The site on Protein yippee-like asked a binder to satisfy exposed backbone, cover nonpolar side chains and accommodate charge, all within a small area. Its strands and loops set valine, leucines and aromatic rings among polar and charged residues, and any polar group that loses its water at such a surface needs a new partner.

Target sequence: GAAILTFFMVFQALGSLCSPWSPPRVGPLPPAPTMVRISKPKTFQAYLDDCHRRYSCAHCRAHLANHDDLISKSFQGSQGRAYLFNSVVNVGCGPAEERVLLTGLHAVADIHCESCKTTLGWKYEQAFESSQKYKEGKYIIELNHMIKDNGWD

Starting minibinder, 86 residues: QPPYYSKIEIEIVLPNREIALKIKLKVRRILNKIEDEEIRDELIKLVIRLQKERASYKTTLRNLLFFVIERVKDPELVISIIKILQ

Here is the predicted structure of the unmutated complex.
């Protein structure tokens, strides 16, 4: 009982359709009943449709960030200006690597749009200077990879 | 310091690690003295180009000096920046 969803029988919902505006599907799961894990939120999307100003991927229009999470417009990558965000959505991370930045040694991971896989910028995983630790966990998205949509009139 | 200020935080990746470690403080101090956004952007592009070309420390400082003399018009600011480069 319990709400059906525990139920997992399933599978899987309809993995066979695979393109719902309704719930993301975990693909076709093995039929093992009860052994099937609850589908992870592989595409939990924060609903940015209710935000007044939003940034989206310039290549595929997936939502990326709420303007309210913008910390700074003053960053620059090798491809031009970039924005620092407190949090982002629909973004995946690569492995962290140590790089020397203008502000010192950091471990950063390249980030990409989860929908279209375009590289977007980087995530600060670790800052080795104490004065720079406020950036840990924050995201840089290069301006070239974003468009402003919704609410920017 | 709170990150959300009107004051600009400048951050760039310096891909030539060995030279980057030697120049990063000087470059950061110079950029923080330049208020004109266009001149700052030009300086950032110069530094990134020199880094990609793997310019030596001495060549990098020379190019920075030449840039400052040519583009920064305030003589007191020029002198202040030259002291950083010494």
């Amino acid at each position: 009982g319990a709400a059906i969803l525990t139920f997992f029988m399933v599978f899987q919902a309809l993995g066979s359709l695979c393109s719902p505006w309704s719930p993301p599907r975990v693909g076709p799961l093995p039929p093992a009943p009860t052994m099937v894990r609850i589908s992870k939120p592989k595409t939990f999307q924060a609903y940015l449709d209710d935000c007044h100003r939003r940034y989206s991927c310039a290549h595929c229009r997936a939502h990326l960030a709420n303007h309210d999470d913008l910390i700074s417009k003053s960053f620059q990558g090798s491809q031009g200006r970039a924005y620092l965000f407190n949090s982002v959505v629909n973004v995946g991370c690569g492995p962290a690597e140590e790089r020397v930045l203008l502000t010192g040694l950091h471990a950063v991971a390249d980030i990409h749009c989860e929908s279209c896989k375009t590289t977007l910028g980087w995530k600060y995983e670790q800052a080795f200077e104490s004065s720079q630790k406020y950036k840990e966990g924050k995201y840089i998205i290069e301006l070239n990879h974003m468009i402003k949509d919704n609410g920017w009139d | 310091q709170p990150p959300y200020y009107s004051k600009i935080e400048i951050e760039i990746v310096l891909p030539n690690r060995e030279i980057a470690l030697k120049i990063k403080l000087k470059v950061r101090r110079i950029l923080n003295k330049i208020e004109d956004e266009e001149i700052r952007d030009e300086l950032i592009k110069l530094v990134i180009r020199l880094q990609k070309e793997r310019a030596s420390y001495k060549t990098t400082l020379r190019n920075l000096l030449f840039f400052v003399i040519e583009r920064v018009k305030d003589p007191e600011l020029v002198i202040s920046i030259i002291k950083i480069l010494q």

All structures and outcomes here were predicted by a model, and none was tested experimentally. At the start, a binder loop ran along the target, with Glu11, Ile12 and Leu14 making backbone hydrogen bonds to target Gln76, Leu102 and Val100, respectively. The binder's first helix also covered target Val100 and Leu102. Each step made one substitution in the working design, meaning the best binder up to that point.

Changing serine 80 to lysine was predicted to make binding far worse. Binder Ser80 sat in the fourth helix with no persistent target contact, and the lysine variant could not be placed reliably on the target. The contacts did not explain the loss, and serine stayed.

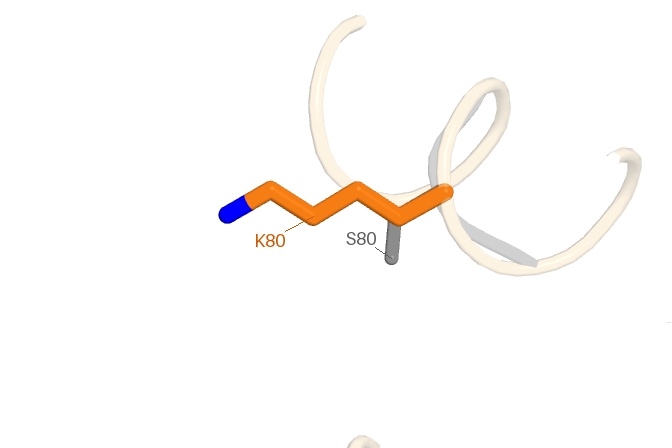
Binder serine 80 to lysine, overlaid on the earlier pose with no target residue close enough to draw; close-ups show the old side chain in gray, the new in orange and target residues in blue. Throughout, dashed lines are the polar contacts of just the one model drawn; the description keeps to bonds found in a majority of the models.

With alanine 20 changed to valine, the design was far less likely to bind, by the model. Binder Ala20, in the first helix, had rested against target Val100, whereas the variant had no well-defined pose. A branched side chain may have been too bulky for so close an approach, and valine also suits helices less well. Alanine was kept.

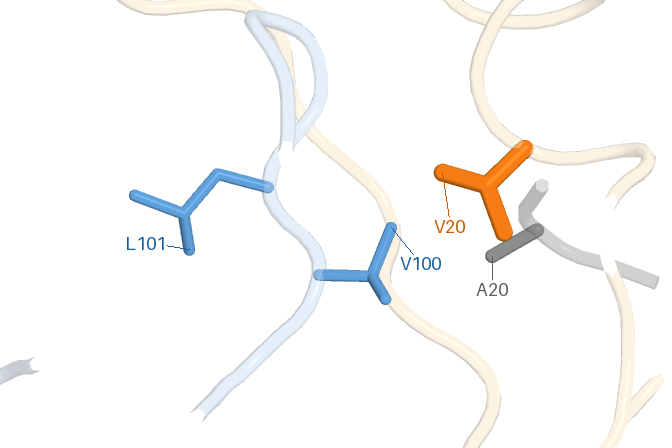
Binder alanine 20 to valine, overlaid on the earlier pose beside target Val100 and Leu101.

The substitution of glutamate 11 to arginine was predicted to destabilize the complex severely. From the binder loop, Glu11 had packed among target Phe75, Leu101, Thr103 and Tyr124, hydrogen bonded to Thr103 and formed a salt bridge with Lys135. Arginine gave no dependable pose and was discarded. It probably removed a well-matched carboxylate while bringing positive charge toward the target's lysine.

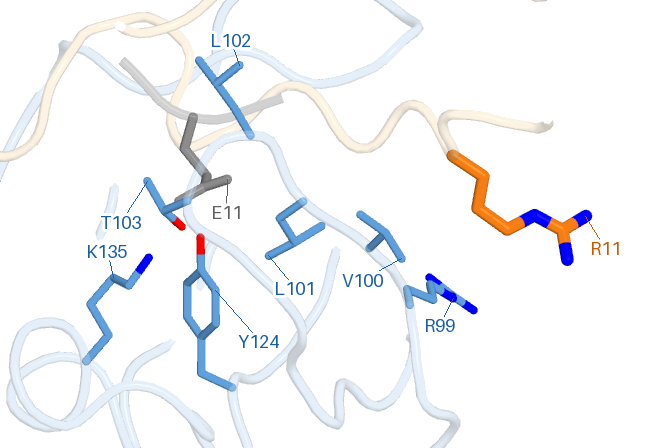
Binder glutamate 11 to arginine, overlaid on the earlier pose near target Leu101, Thr103, Tyr124 and Lys135.

Taking arginine 17 to phenylalanine gave a design predicted to bind much worse. Binder Arg17, in the first helix, had lain against target Val100, but with phenylalanine the model was unsure where the binder belonged. A rigid ring may have been a poor replacement for a flexible chain with a charged tip, and arginine remained.

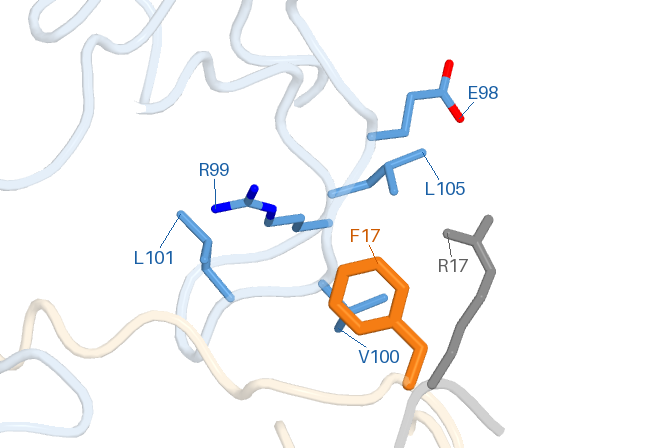
Binder arginine 17 to phenylalanine, overlaid on the earlier pose near target Glu98, Val100 and Leu105.

By the model, isoleucine 8 to lysine made binding far less likely. The binder loop had touched target Ser74 through Ile8, and no trustworthy arrangement emerged with lysine. Isoleucine favors an extended backbone, so the substitution may have cost the loop its shape as well as its packing. It was not retained.

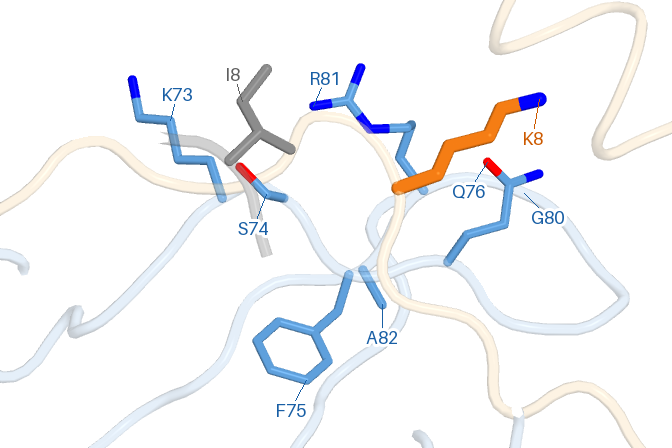
Binder isoleucine 8 to lysine, overlaid on the earlier pose near target Ser74, Phe75, Gln76 and Arg81.

After isoleucine 10 was changed to phenylalanine, the design was predicted to bind worse. In the binder loop, Ile10 had packed against target Leu102, while Phe10 met target Gln76 instead, and binder Glu11 lost its contact with target Leu101. Trading a nonpolar partner for a polar one plausibly accounted for the decline. Isoleucine stayed.

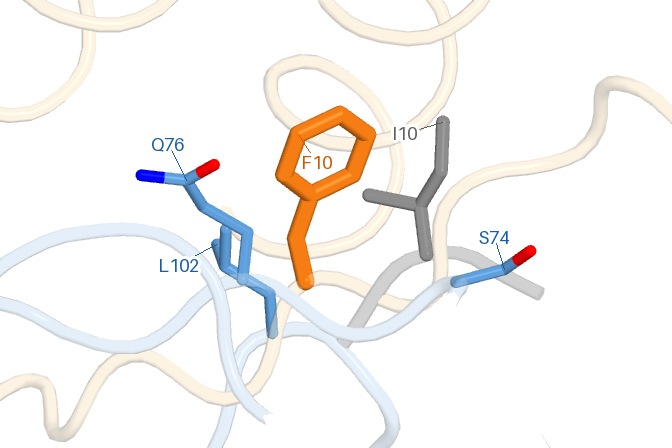
Binder isoleucine 10 to phenylalanine, with target Ser74, Gln76 and Leu102.

Isoleucine 12 to serine greatly destabilized the modelled complex. Binder Ile12 had held target Leu102 through both a backbone hydrogen bond and packing, and the serine variant had no settled position. Serine could in principle make the same backbone bond, which suggested that the nonpolar side chain helped keep the loop in place. The working design was unchanged.

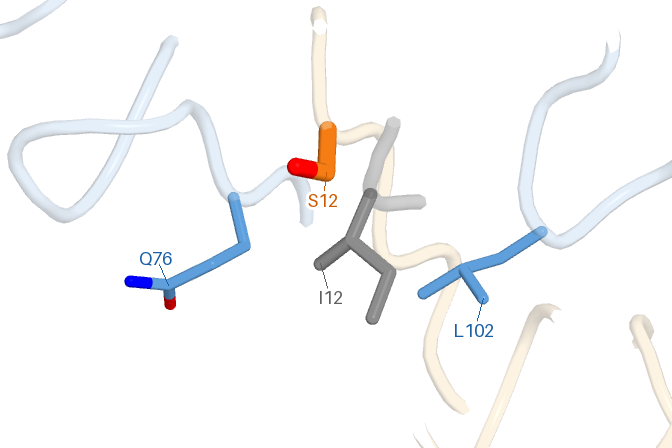
Binder isoleucine 12 to serine, with target Gln76 and Leu102.

Asparagine 32 to aspartate was predicted to make binding far worse. Neither residue kept up a target contact from this position in the binder's first helix, yet the pose moved. Binder Lys7 gained packing against target Ser74 and Phe75 and a backbone hydrogen bond with Gln76. Meanwhile binder Ile8 left target Ser74, and binder Glu11 lost hydrogen bonds to target Gln76 and Thr103. Why the added charge had this effect was unclear, and it was dropped.

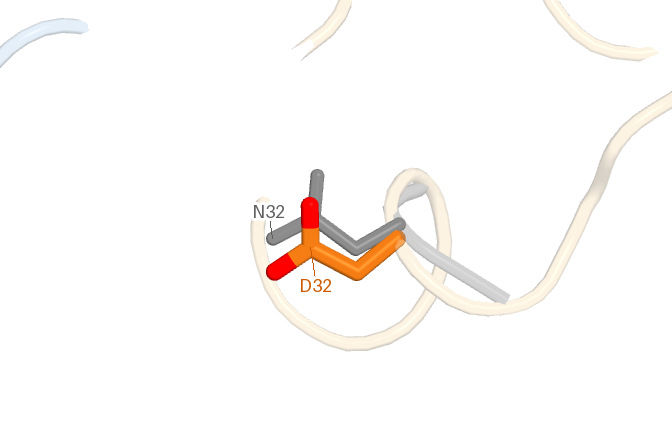
Binder asparagine 32 to aspartate, with the old binder overlaid on the new pose and no target residue close enough to draw.

Changing isoleucine 8 to glutamine left the design much less likely to bind, by the model. The loop's contact with target Ser74 gave way to an uncertain pose, so isoleucine was kept. Because neutral glutamine fared like lysine, loss of the branched nonpolar side chain seemed a better explanation than positive charge alone.

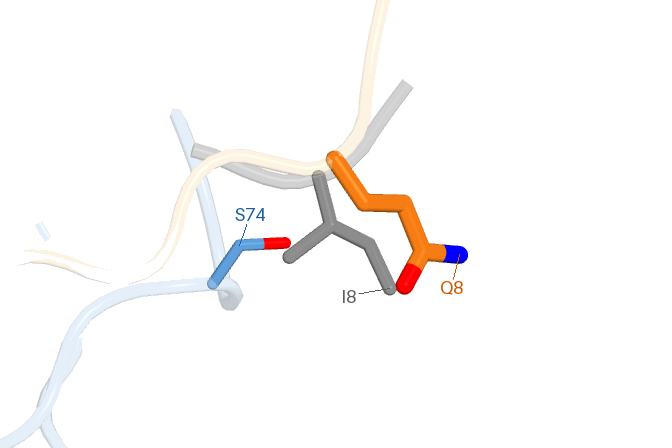
Binder isoleucine 8 to glutamine, with target Ser74.

When glutamate 11 went to serine, the complex was predicted to be far less stable. The model found no convincing placement, and the variant was set aside. Serine was probably too short to reproduce the packing against target Phe75 and Tyr124, and it had no charge to offer target Lys135.

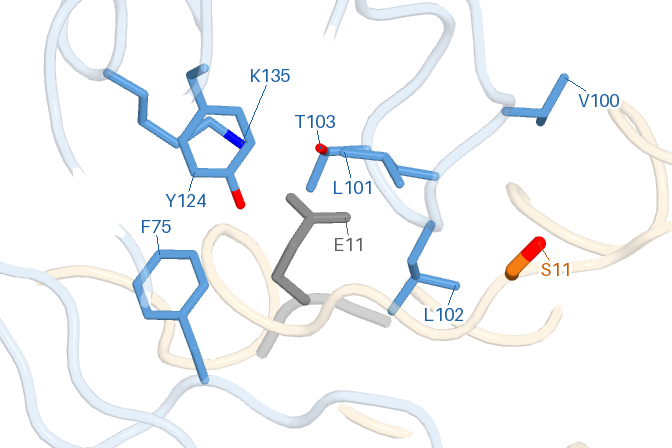
Binder glutamate 11 to serine, overlaid on the earlier pose near target Phe75, Thr103, Tyr124 and Lys135.

The design carrying arginine 17 to methionine was predicted to bind far worse. Binder Met17 packed against target Leu105 instead of Val100, in a shifted pose. Binder Glu9 picked up target Thr103 and Lys135, while binder Glu11 lost packing and a hydrogen bond with Thr103, and binder Ile8 left target Ser74. Together with the phenylalanine result, this suggested that nonpolar bulk could not replace arginine, which was retained.

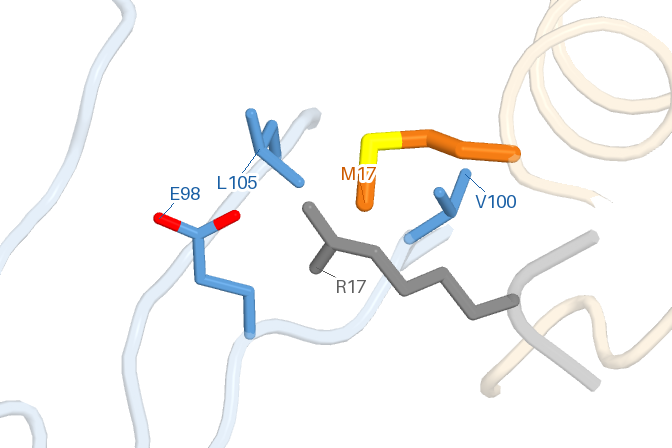
Binder arginine 17 to methionine, with the old binder overlaid on the new pose near target Glu98, Val100 and Leu105.

Glutamate 11 to tyrosine sharply lowered the modelled likelihood of binding. The contacts with target Phe75, Thr103, Tyr124 and Lys135 gave way to an unresolved pose, despite the aromatic neighbors on offer. Basic, small and aromatic replacements had now all fared badly, pointing to a need for the carboxylate. The starting sequence remained the working design.

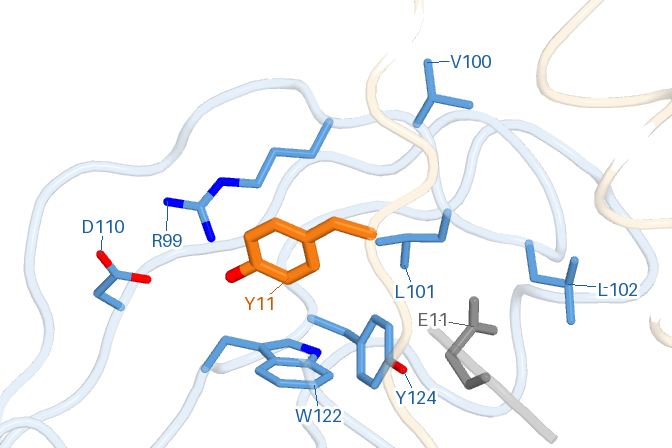
Binder glutamate 11 to tyrosine, overlaid on the earlier pose near target Leu101, Trp122 and Tyr124.

With glutamine 51 changed to methionine, the design was predicted to bind better. This position in the binder's second helix had no lasting target contact before or after, but the pose changed. Binder Tyr5 reached target Leu102, and binder Lys7 hydrogen bonded to target Ser72 and packed against Ser74. Binder Ile8 left that serine, and binder Glu11 gave up hydrogen bonds to target Gln76 and Thr103.

Methionine may have acted through the binder's own fold. Partly similar rearrangements had accompanied losses in earlier steps, however, so the contacts alone did not explain the gain. The Met51 variant became the working design.

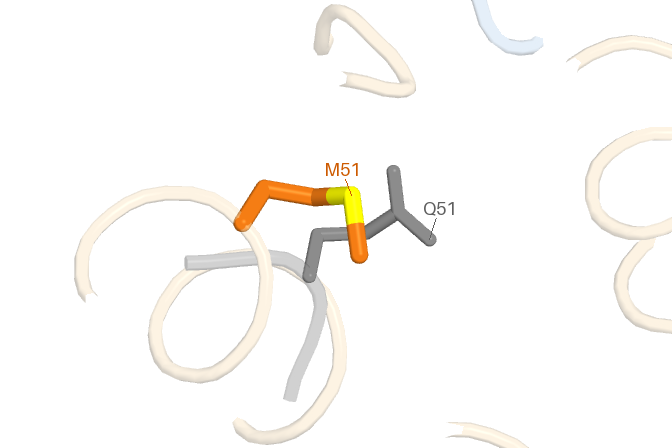
Binder glutamine 51 to methionine, with no target residue close enough to draw.

On that background, leucine 21 to alanine was predicted to destabilize the complex greatly. Binder Leu21 had reached target Val100 from the first helix, whereas Ala21 made no sustained contact. The pose moved, with binder Tyr5 leaving target Leu102, and binder Ile8 and Glu9 replacing Lys7 at target Ser74. Leucine's reach apparently helped seat the helix, and it was kept.

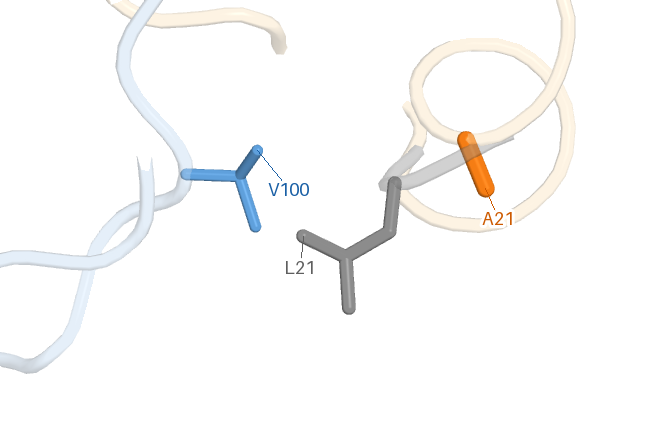
Binder leucine 21 to alanine, with target Val100.

Lysine 7 to tryptophan made the design far less likely to bind, by the model. In the binder loop, Trp7 preserved the packing against target Ser74 and Phe75 and the backbone bond with Gln76, but lacked lysine's hydrogen bond to target Ser72. That loss or the bulk of the ring may have been responsible. Tryptophan was not carried forward.

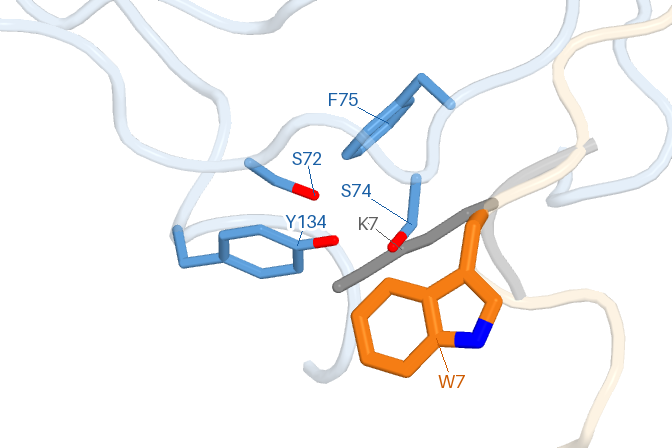
Binder lysine 7 to tryptophan, with target Ser72, Ser74, Phe75 and Tyr134.

Changing leucine 31 to isoleucine left predicted binding about the same. Both side chains only grazed target Leu102 from the binder's first helix, so exchanging one nonpolar isomer for another probably altered little at the interface. The working design kept leucine.

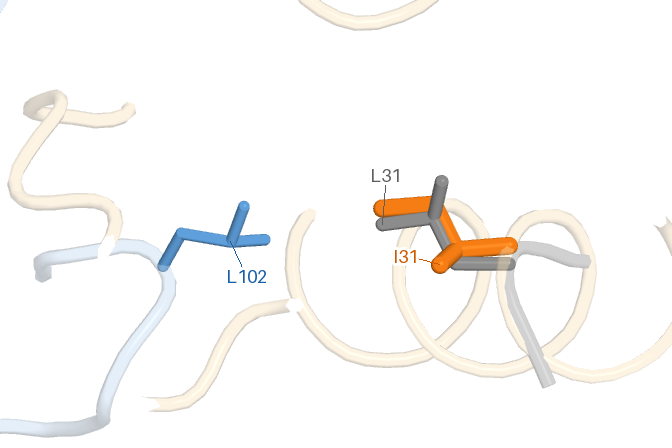
Binder leucine 31 to isoleucine, with target Leu102.

Lysine 7 to glycine was predicted to stabilize the complex. Binder Gly7 retained the backbone hydrogen bond with target Gln76 while giving up the bond to target Ser72 and the packing against Ser74 and Phe75. Those contacts therefore seemed dispensable. Glycine can adopt backbone angles that other residues resist, which may have let the loop meet the target with less strain. Gly7 joined Met51 in the working design.

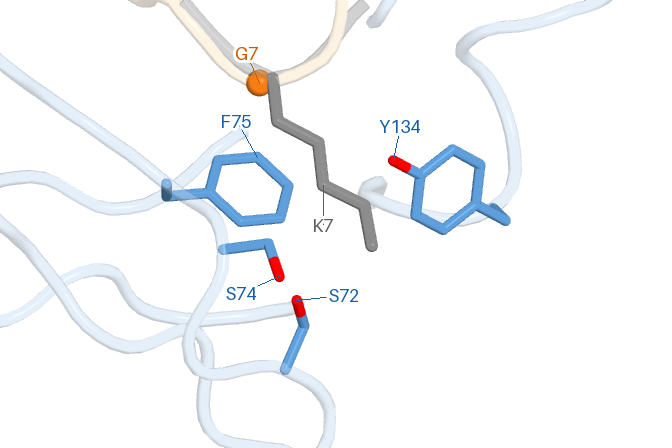
Binder lysine 7 to glycine, with target Ser72, Ser74, Phe75 and Tyr134.

Taking glycine 7 to leucine gave a design predicted to bind much worse. Binder Leu7 kept the backbone bond with target Gln76 and added packing against Ser74 and Phe75. In the first helix, though, binder Arg28 lost its packing against target Thr103 and its hydrogen bond to that residue's backbone. The local gain apparently came at the expense of fit elsewhere, and glycine stayed.

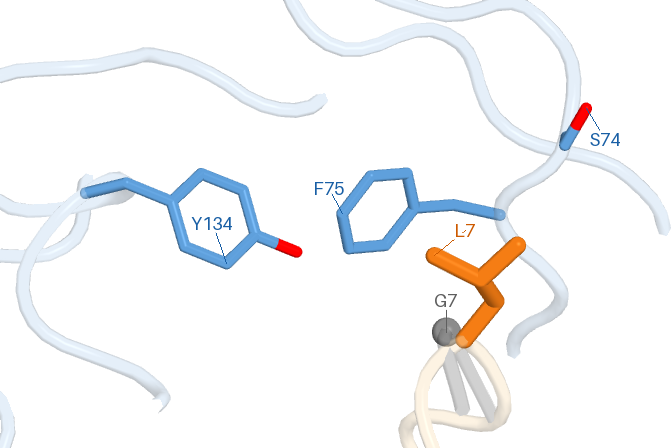
Binder glycine 7 to leucine, with target Ser74, Phe75 and Tyr134.

By the model, glycine 7 to alanine made binding far less likely. Binder Ala7 touched target Phe75 and retained the bond with Gln76, but binder Arg28 lost its hydrogen bonds to the backbone of target Leu102 and Thr103, along with its packing against Thr103. Since even a methyl group was costly, the loop probably benefited from glycine's backbone freedom or its lack of a side chain. Glycine was retained.

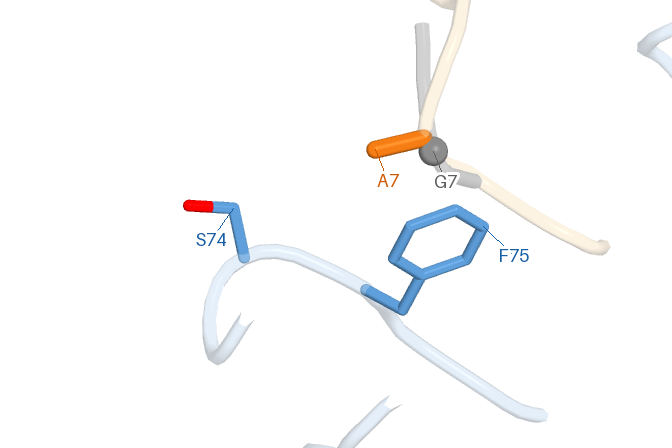
Binder glycine 7 to alanine, with target Ser74 and Phe75.

The best design overall combined glutamine 51 to methionine with lysine 7 to glycine. It was predicted to bind far better than the start, and its interface was modelled with confidence.

Final sequence: QPPYYSGIEIEIVLPNREIALKIKLKVRRILNKIEDEEIRDELIKLVIRLMKERASYKTTLRNLLFFVIERVKDPELVISIIKILQ

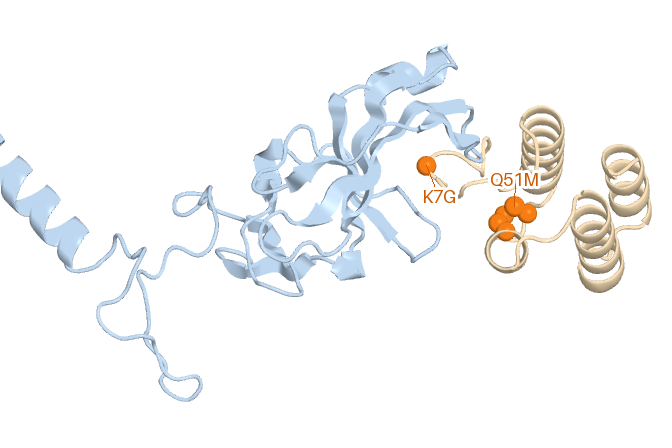
The whole final complex, with the target in pale blue, the binder in pale orange and the side chains that differ from the start as orange spheres.

For this target, the predictions favored an extended binder loop that paired with exposed backbone. In the final design, binder Gly7 and Glu9 bonded to target Gln76, binder Ile10 to target Leu102, and binder Ile12 to target Val100. They also favored a glutamate among target Phe75, Thr103, Tyr124 and Lys135. Binder Glu11 filled that role at the start and Glu9 at the end, when the loop had slid by two residues and Glu11 lay against target Arg99 and Leu101. The early loop substitutions therefore described the original alignment.

The first helix did best with small Ala20 and longer Leu21 over target Val100, while binder Val27 covered target Leu102. Long basic side chains bordered this patch: binder Arg17 paired with target Glu98, and binder Lys24 and Arg28 with target Glu129, though of these only Arg17 was tested by substitution.

The predictions further favored glycine at binder position 7, isoleucine at 8, 10 and 12, and methionine at 51. They argued against adding a side chain at 7, replacing the glutamate facing target Lys135, making Ile8 or Ile12 polar, placing a ring at 10, enlarging Ala20, shortening Leu21 or making Arg17 nonpolar. They also urged care with new charges away from the interface, since those at binder positions 32 and 80 brought large losses in predicted binding.